Q: What is the target, and where is its site?

The target sequence is: MRKLEFSERSLKEIRNTVDYLKVKWSERISDNFLKELKRNIDLIQINPELFPISEFEGLRKCVVSKQTSVFFIIKNNIVYIVSVFDTRQNPNKIKELKL

The starting antibody Fv is: VH: EVQLVESGGGLVQPGGSLRLSCAASGFTLSDYYMNWVRQAPGKGLEWVGEIEELDDEITTHYAESVKGRFTISRDDSKNSLYLQMNSLKTEDTAVYYCARRTSYSYSGGGIEGGVDPWGQGTTVTVSS VL: DIVMTQTPLSLSVTPGQPASISCKSSQSFSILESLFYFNWVLQKPGQSPQRLIYETSRRASGVPDRFSGSGSGTDFTLKISRVEAEDVGVYYCMQSSDGITFGQGTKLEIK

Computed backbone of the complex, before any changes:
């Protein structure tokens, strides 16, 4: 199993999304977001090659839900989570993805 | 201001039953995960159980020490949480708190989480 | 079946001096679990428990900035940069990712 690492961007995005969901929606919605996110990141860690390469600079994409996607790369023995994007927070930020 | 008030504690014999109530004010109880936590005399905090709603289904979760004997329920029309305790043991002697998992606070002007508020507690004594 | 072990169990501190409380989990939390489901609770003498730190490092409203939390995996820490008389009580670490589990508590006293 490869090592799992999160970019500073991805950690900030996760916190911002949780904060947004708590305020705009509910604790239940934010908790479900985290549970679904964890489940899908576990799947990525187990077999990252099963996820398609996206159009964003060679990043692979895991669709977590209608609103949430995870963008990542494989570096040697590391799965590196670059971004966690949730459309409920800011749909235009996906264009700013960088490695 | 948000508040939780427990009631229904008292003295009961082993094998007996007791029902605790927790009245919520300042917030809608059904919008949050609600918990019971207990504290035996001179001891630390011990989780009893949680009532939650996921995908519009209400579910309950319990600590192993009370599973099968305790039941958490709520009455949304009274904005109240309940703990039905059956087959009580001397080990169940404690102060019982209700507590809310929170996602928001108006008083702080910001986003908050964790478990807040806590009630004042109600004392259950199981003794022969 | 998660066990959370606090050290020390008792701490006596001169006012103005720092304090540090460790909480070690019997199971490793994932990065997400570490970030979002780890908490510190304070119970002052004769009072109900109160929220202190949530989401590992976020201070509850009204908690002074001399309190800080950190940690991941199995190791979590609460620090008080300068202890004051009002800080006396029992500090509990708490996880809420799968049910709720408390540490045994750390009693903080003033010398």
């Amino acid at each position: 199993m490869r090592k799992l690492e999160f970019s500073e961007r991805s950690l900030k995005e996760i916190r911002n999304t949780v904060d947004y969901l708590k305020v705009k929606w509910s604790e239940r919605i934010s908790d479900n977001f985290l549970k679904e996110l964890k489940r899908n990141i576990d799947l990525i860690q187990i077999n990252p090659e099963l996820f398609p390469i996206s159009e964003f600079e060679g990043l692979r994409k895991c669709v977590v839900s209608k609103q949430t996607s995870v963008f990542f790369i494989i570096k040697n023995n590391i799965v590196y989570i670059v971004s966690v994007f949730d459309t409920r927070q800011n749909p235009n930020k996906i264009k700013e993805l960088k490695l | 201001e948000v508040q939780l008030v427990e009631s229904g504690g008292g003295l009961v014999q082993p094998g007996g039953s007791l029902r605790l109530s927790c009245a919520a004010s300042g917030f809608t109880l059904s919008d949050y995960y609600m918990n019971w936590v207990r504290q035996a005399p001179g001891k630390g905090l011990e989780w009893v159980g949680e009532i939650e709603e996921l995908d519009d289904e209400i579910t309950t979760h319990y600590a192993e020490s009370v599973k099968g004997r305790f039941t958490i329920s709520r009455d949304d029309s009274k904005n109240s949480l309940y703990l039905q305790m059956n087959s009580l043991k001397t080990e169940d002697t404690a102060v019982y708190y209700c507590a809310r998992r929170t996602s928001y606070s108006y008083s702080g002007g910001g986003i908050e989480g964790g478990v807040d508020p806590w009630g004042q507690g109600t004392t259950v004594t199981v003794s022969s | 079946d998660i066990v959370m072990t606090q050290t020390p169990l008792s701490l006596s501190v001169t006012p103005g001096q720092p304090a540090s409380i460790s909480c070690k989990s019997s199971q490793s939390f994932s990065i997400l679990e570490s970030l979002f489901y780890f908490n510190w609770v304070l119970q002052k003498p004769g009072q109900s428990p109160q929220r202190l730190i949530y989401e590992t490092s976020r201070r509850a409203s009204g908690v002074p900035d001399r309190f800080s939390g950190s940690g991941s995996g199995t190791d979590f820490t609460l620090k008080i940069s300068r202890v004051e008389a009002e800080d006396v009580g029992v500090y509990y670490c708490m996880q809420s990712s799968d049910g709720i589990t408390f540490g045994q508590g750390t009693k903080l006293e003033i010398k």

A: It is a Flavobacterium RelE/ParE family toxin from a type II toxin-antitoxin system. The site is mostly helical, spanning L11 to I41, with L4 and F6 on a strand. Every structure and binding outcome here comes from prediction rather than measurement. Numbering runs sequentially along each chain, and antibody residues are marked VH or VL. The starting design, our first parent, has no reliable placement on the target.

Q: In the first trial, is complex formation favoured or disfavoured by VL Y37->I?

A: Disfavoured, by prediction. This CDR-L1 position trades an aromatic ring and hydroxyl for a branched hydrocarbon. Neither version docks convincingly, so contacts cannot explain the decline.

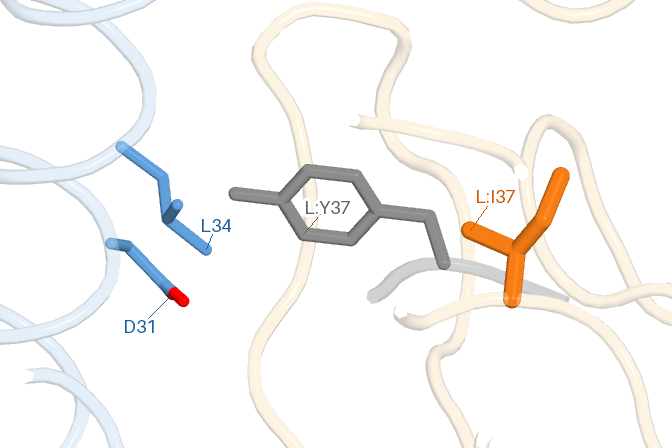
VL Y37->I is shown with the old side chain gray, the new one orange, and target D31 and L34 blue. Dashes in these pictures mark polar contacts in a single prediction; the description keeps to bonds found in a majority of the models.

Q: Does the VH Y33->F variant retain less affinity than the parent?

A: Yes, it is predicted to retain less. The substitution removes only a hydroxyl from CDR-H1, but with both placements uncertain, no lost partner can be identified.

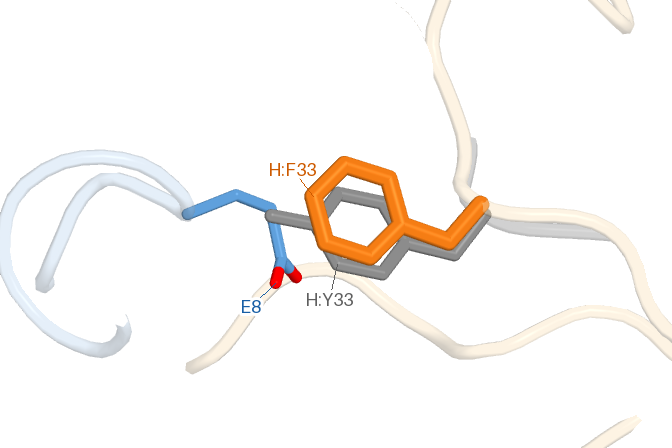
VH Y33->F is shown with target E8, the old binder laid onto the new pose.

Q: If the binder carried VL I31->W, would binding get stronger?

A: No, it is expected to weaken instead. A much larger aromatic side chain in CDR-L1 still leaves the antibody without a settled position.

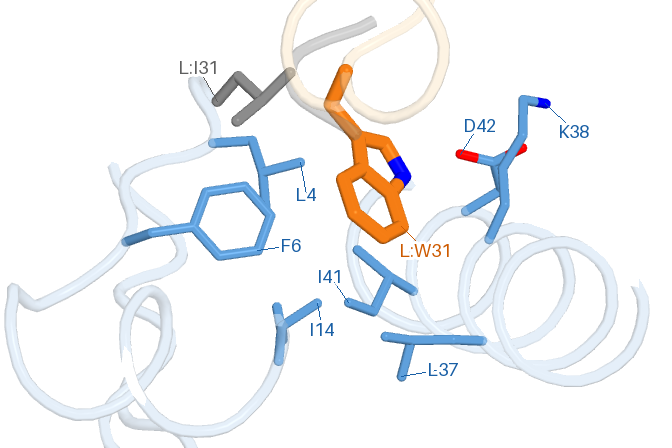
VL I31->W is shown with target L4, F6, I14, L37, K38, I41 and D42.

Q: Is complex formation favoured or disfavoured by VL L35->D?

A: Disfavoured in the model. A negative charge replaces a hydrophobic CDR-L1 side chain, and there are again no dependable contacts to interpret.

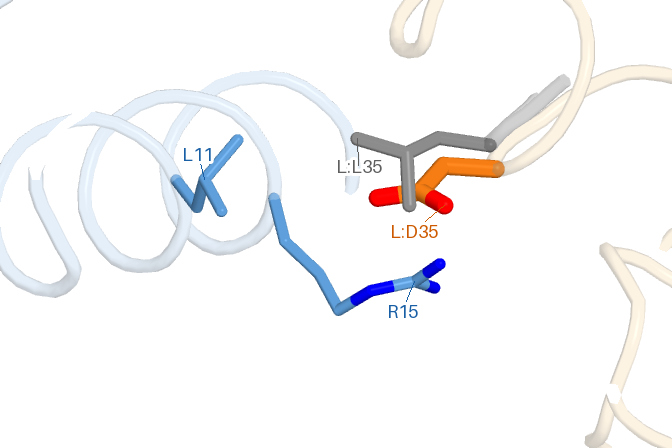
VL L35->D is shown with target L11 and R15.

Q: Does VL S30->K leave less affinity than the parent has?

A: Yes, computed affinity falls. A long, positive side chain in place of this small CDR-L1 serine leaves the docking unresolved.

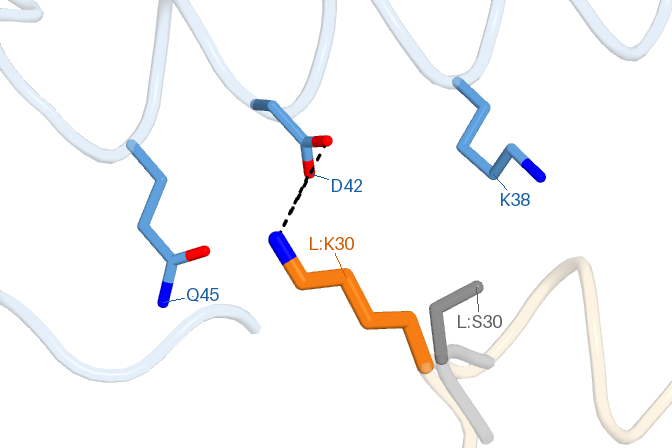
VL S30->K is shown with target K38, D42 and Q45.

Q: Would VL E33->S strengthen binding?

A: No, predicted binding weakens. Removing this negative charge from CDR-L1 yields no trustworthy placement either, so the starting design remains the parent.

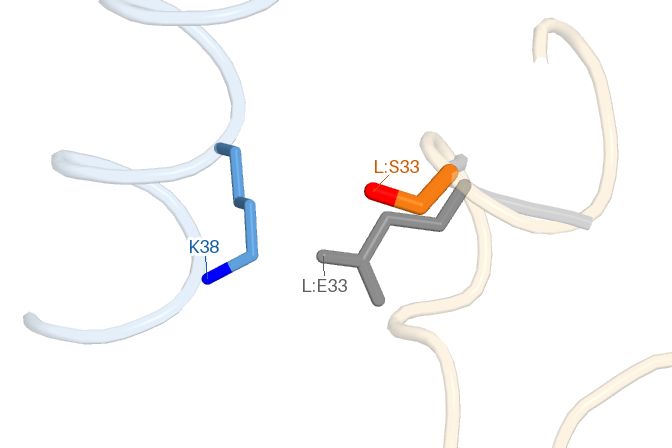
VL E33->S is shown with target K38.

Q: Is complex formation favoured or disfavoured by VH R101->G?

A: Strongly favoured, by prediction. The antibody now takes a definite position, with this CDR-H3 glycine just grazing target E27. So little contact suggests that the gain comes from removing arginine's bulk or charge, or from letting the loop bend differently. This variant becomes the parent.

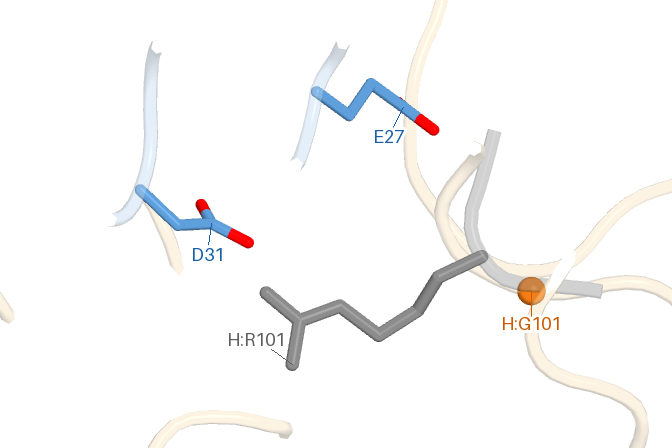
VH R101->G is shown with target E27 and D31.

Q: Does the VH G109->W variant retain less affinity than this parent?

A: Yes, far less in the model. The CDR-H3 glycine only brushes target V23, and with tryptophan the docking becomes uncertain. The loop may lack room for the ring, or may need glycine's flexibility.

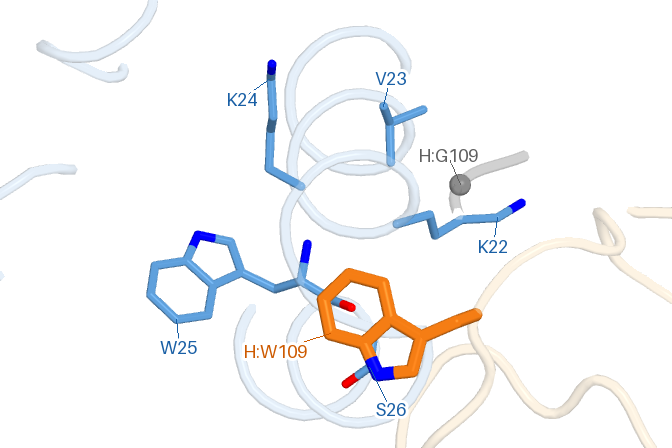
VH G109->W is laid onto the earlier design's pose, with target K22, V23, K24, W25 and S26.

Q: If the binder carried VL E33->W, would it bind more strongly?

A: No, it is predicted to bind much more weakly. The parent's glutamate rests against target K38, while the variant has no reliable placement. An acidic side chain plausibly suits that lysine better than a bulky ring, although no salt bridge is modelled.

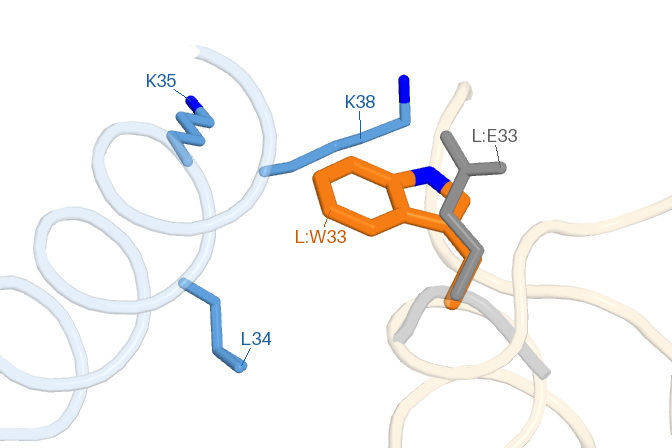
VL E33->W is shown with target L34, K35 and K38.

Q: Does VH T102->S favour or disfavour the complex?

A: It favours it, by prediction. Both residues lie against target E27, so the contacts do not explain the gain. Losing a methyl group may ease the fit of CDR-H3. The substitution joins VH G101 in the parent.

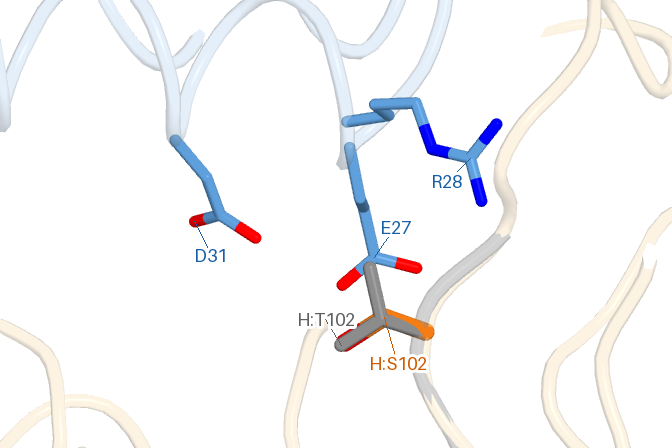
VH T102->S is shown with target E27, R28 and D31.

Q: Does the VL R58->S variant retain less affinity than the parent?

A: Yes, it is expected to retain far less. This CDR-L2 arginine forms a salt bridge with target D19, despite sitting near the target's positive R15 and K22. Serine makes only a glancing contact with R15. Losing the bridge apparently outweighs any relief from repulsion.

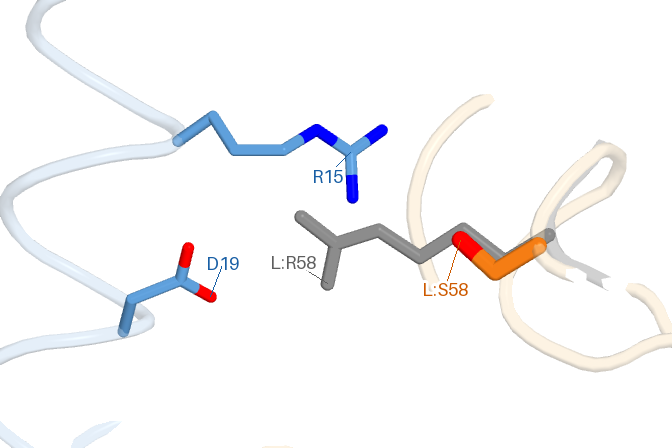
VL R58->S is shown with target R15 and D19.

Q: Would binding get stronger with VH G113->S?

A: Yes, modelled binding strengthens. Glycine and serine alike only skim target K22 and E27, so no new contact accounts for it. Serine might steady CDR-H3 by restricting its backbone. It is carried forward into the parent.

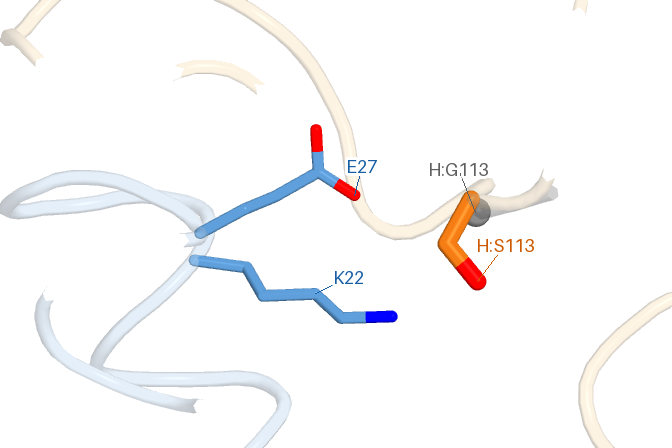
VH G113->S is shown with target K22 and E27.

Q: Is complex formation favoured or disfavoured by VH G101->Y?

A: Heavily disfavoured, by prediction. Glycine's light touch on target E27 gives way to an uncertain docking. Since both charged arginine and neutral tyrosine fare poorly here, small size or backbone freedom seems a better explanation than charge alone.

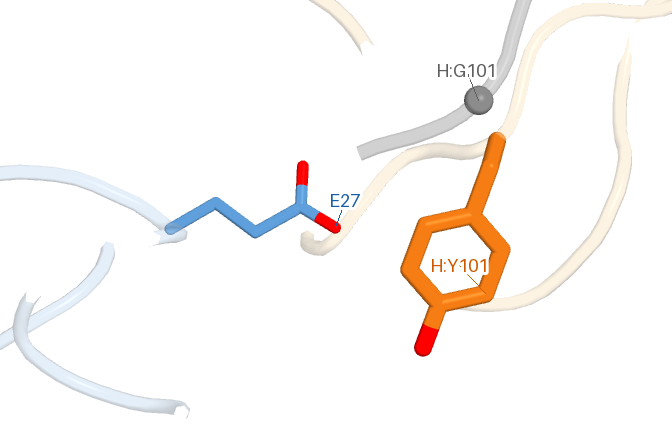
VH G101->Y is shown with target E27.

Q: Does VL S30->L leave less affinity than the parent has?

A: Yes, computed affinity drops sharply. Both side chains sit against target K38, but contacts shift over in CDR-H3. VH S103 loses its backbone-to-backbone hydrogen bond with target E27, while the backbones of VH Y104 and VH Y106 gain hydrogen bonds to target S26 and W25, respectively. Leucine may nudge the whole antibody into a poorer fit that the new bonds cannot offset.

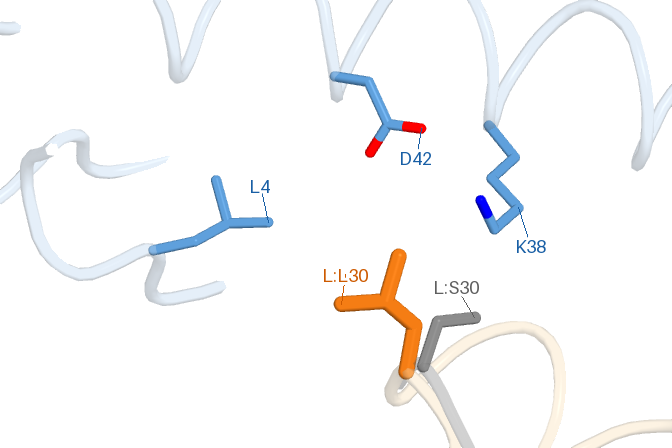
VL S30->L is shown with target L4, K38 and D42.

Q: If the binder carried VL F36->E, would binding get stronger?

A: No, it is predicted to weaken greatly. This CDR-L1 phenylalanine nestles against target I14, R15, V18 and L34, and with glutamate no dependable placement remains. Burying a charge on that largely hydrophobic patch is probably costly, even with an arginine nearby.

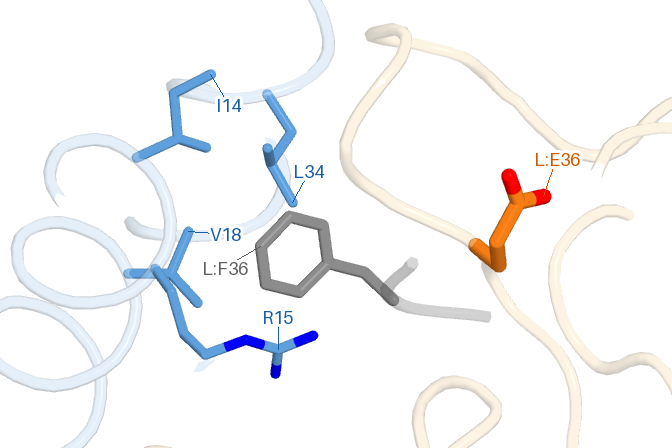
VL F36->E is laid onto the earlier design's pose, with target I14, R15, V18 and L34.

Q: Is complex formation favoured or disfavoured by VL I31->V?

A: Neither; predicted formation is about the same. The shorter valine keeps isoleucine's contact with target F6, while neighbouring VL L32 loses its own contact with that ring at no evident cost. The parent keeps isoleucine.

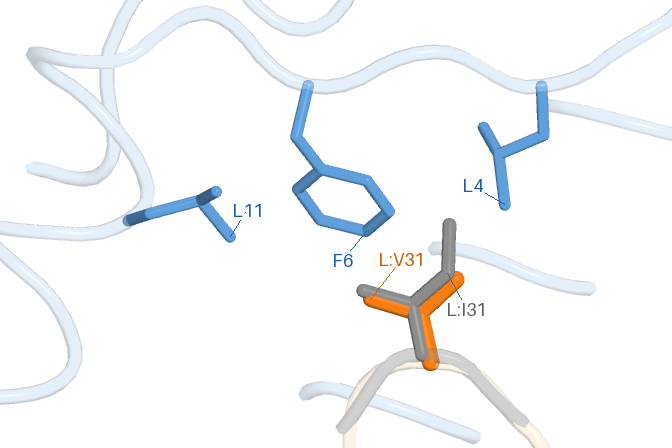
VL I31->V is shown with target L4, F6 and L11.

Q: Which design comes out best overall?

A: The one combining VH R101->G, VH T102->S and VH G113->S, all in CDR-H3. It is predicted to bind far better than the start, with a confidently modelled interface.

Its sequence is: VH: EVQLVESGGGLVQPGGSLRLSCAASGFTLSDYYMNWVRQAPGKGLEWVGEIEELDDEITTHYAESVKGRFTISRDDSKNSLYLQMNSLKTEDTAVYYCARGSSYSYSGGGIESGVDPWGQGTTVTVSS VL: DIVMTQTPLSLSVTPGQPASISCKSSQSFSILESLFYFNWVLQKPGQSPQRLIYETSRRASGVPDRFSGSGSGTDFTLKISRVEAEDVGVYYCMQSSDGITFGQGTKLEIK

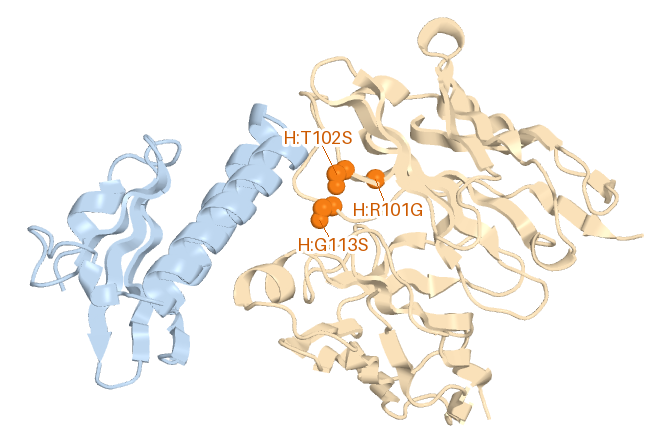
The whole final complex is shown with the target pale blue, the binder pale orange, and side chains that differ from the start as orange spheres.

Q: What does this target want from a binder?

A: The predictions favour hydrophobic side chains in CDR-L1: VL F36 on the patch around target I14, V18 and L34, VL L32 against target F6, I14, L37 and K38, and isoleucine or valine at VL 31. VL Y37 adds a hydrogen bond to target D31, while small VL S30 and acidic VL E33 lie against target K38.

In CDR-L2 they favour complementary charges, with VL R58 bridging to target D19, and VL E55 to target R15 and K22. In CDR-H2, VH E52 likewise pairs with target R28, though neither glutamate is tested by substitution.

In CDR-H3 they favour small residues: glycine at VH 101 and 109, and serine at VH 102 and 113. These may help VH S103 hydrogen-bond to the backbone of target E27 and R28, with VH Y104 resting on target R28 and VH Y106 on target K24 and W25.

They argue against bulk at VH 101, VH 109, VL 30 and VL 33, a negative charge at VL 36, and giving up the salt bridge at VL 58.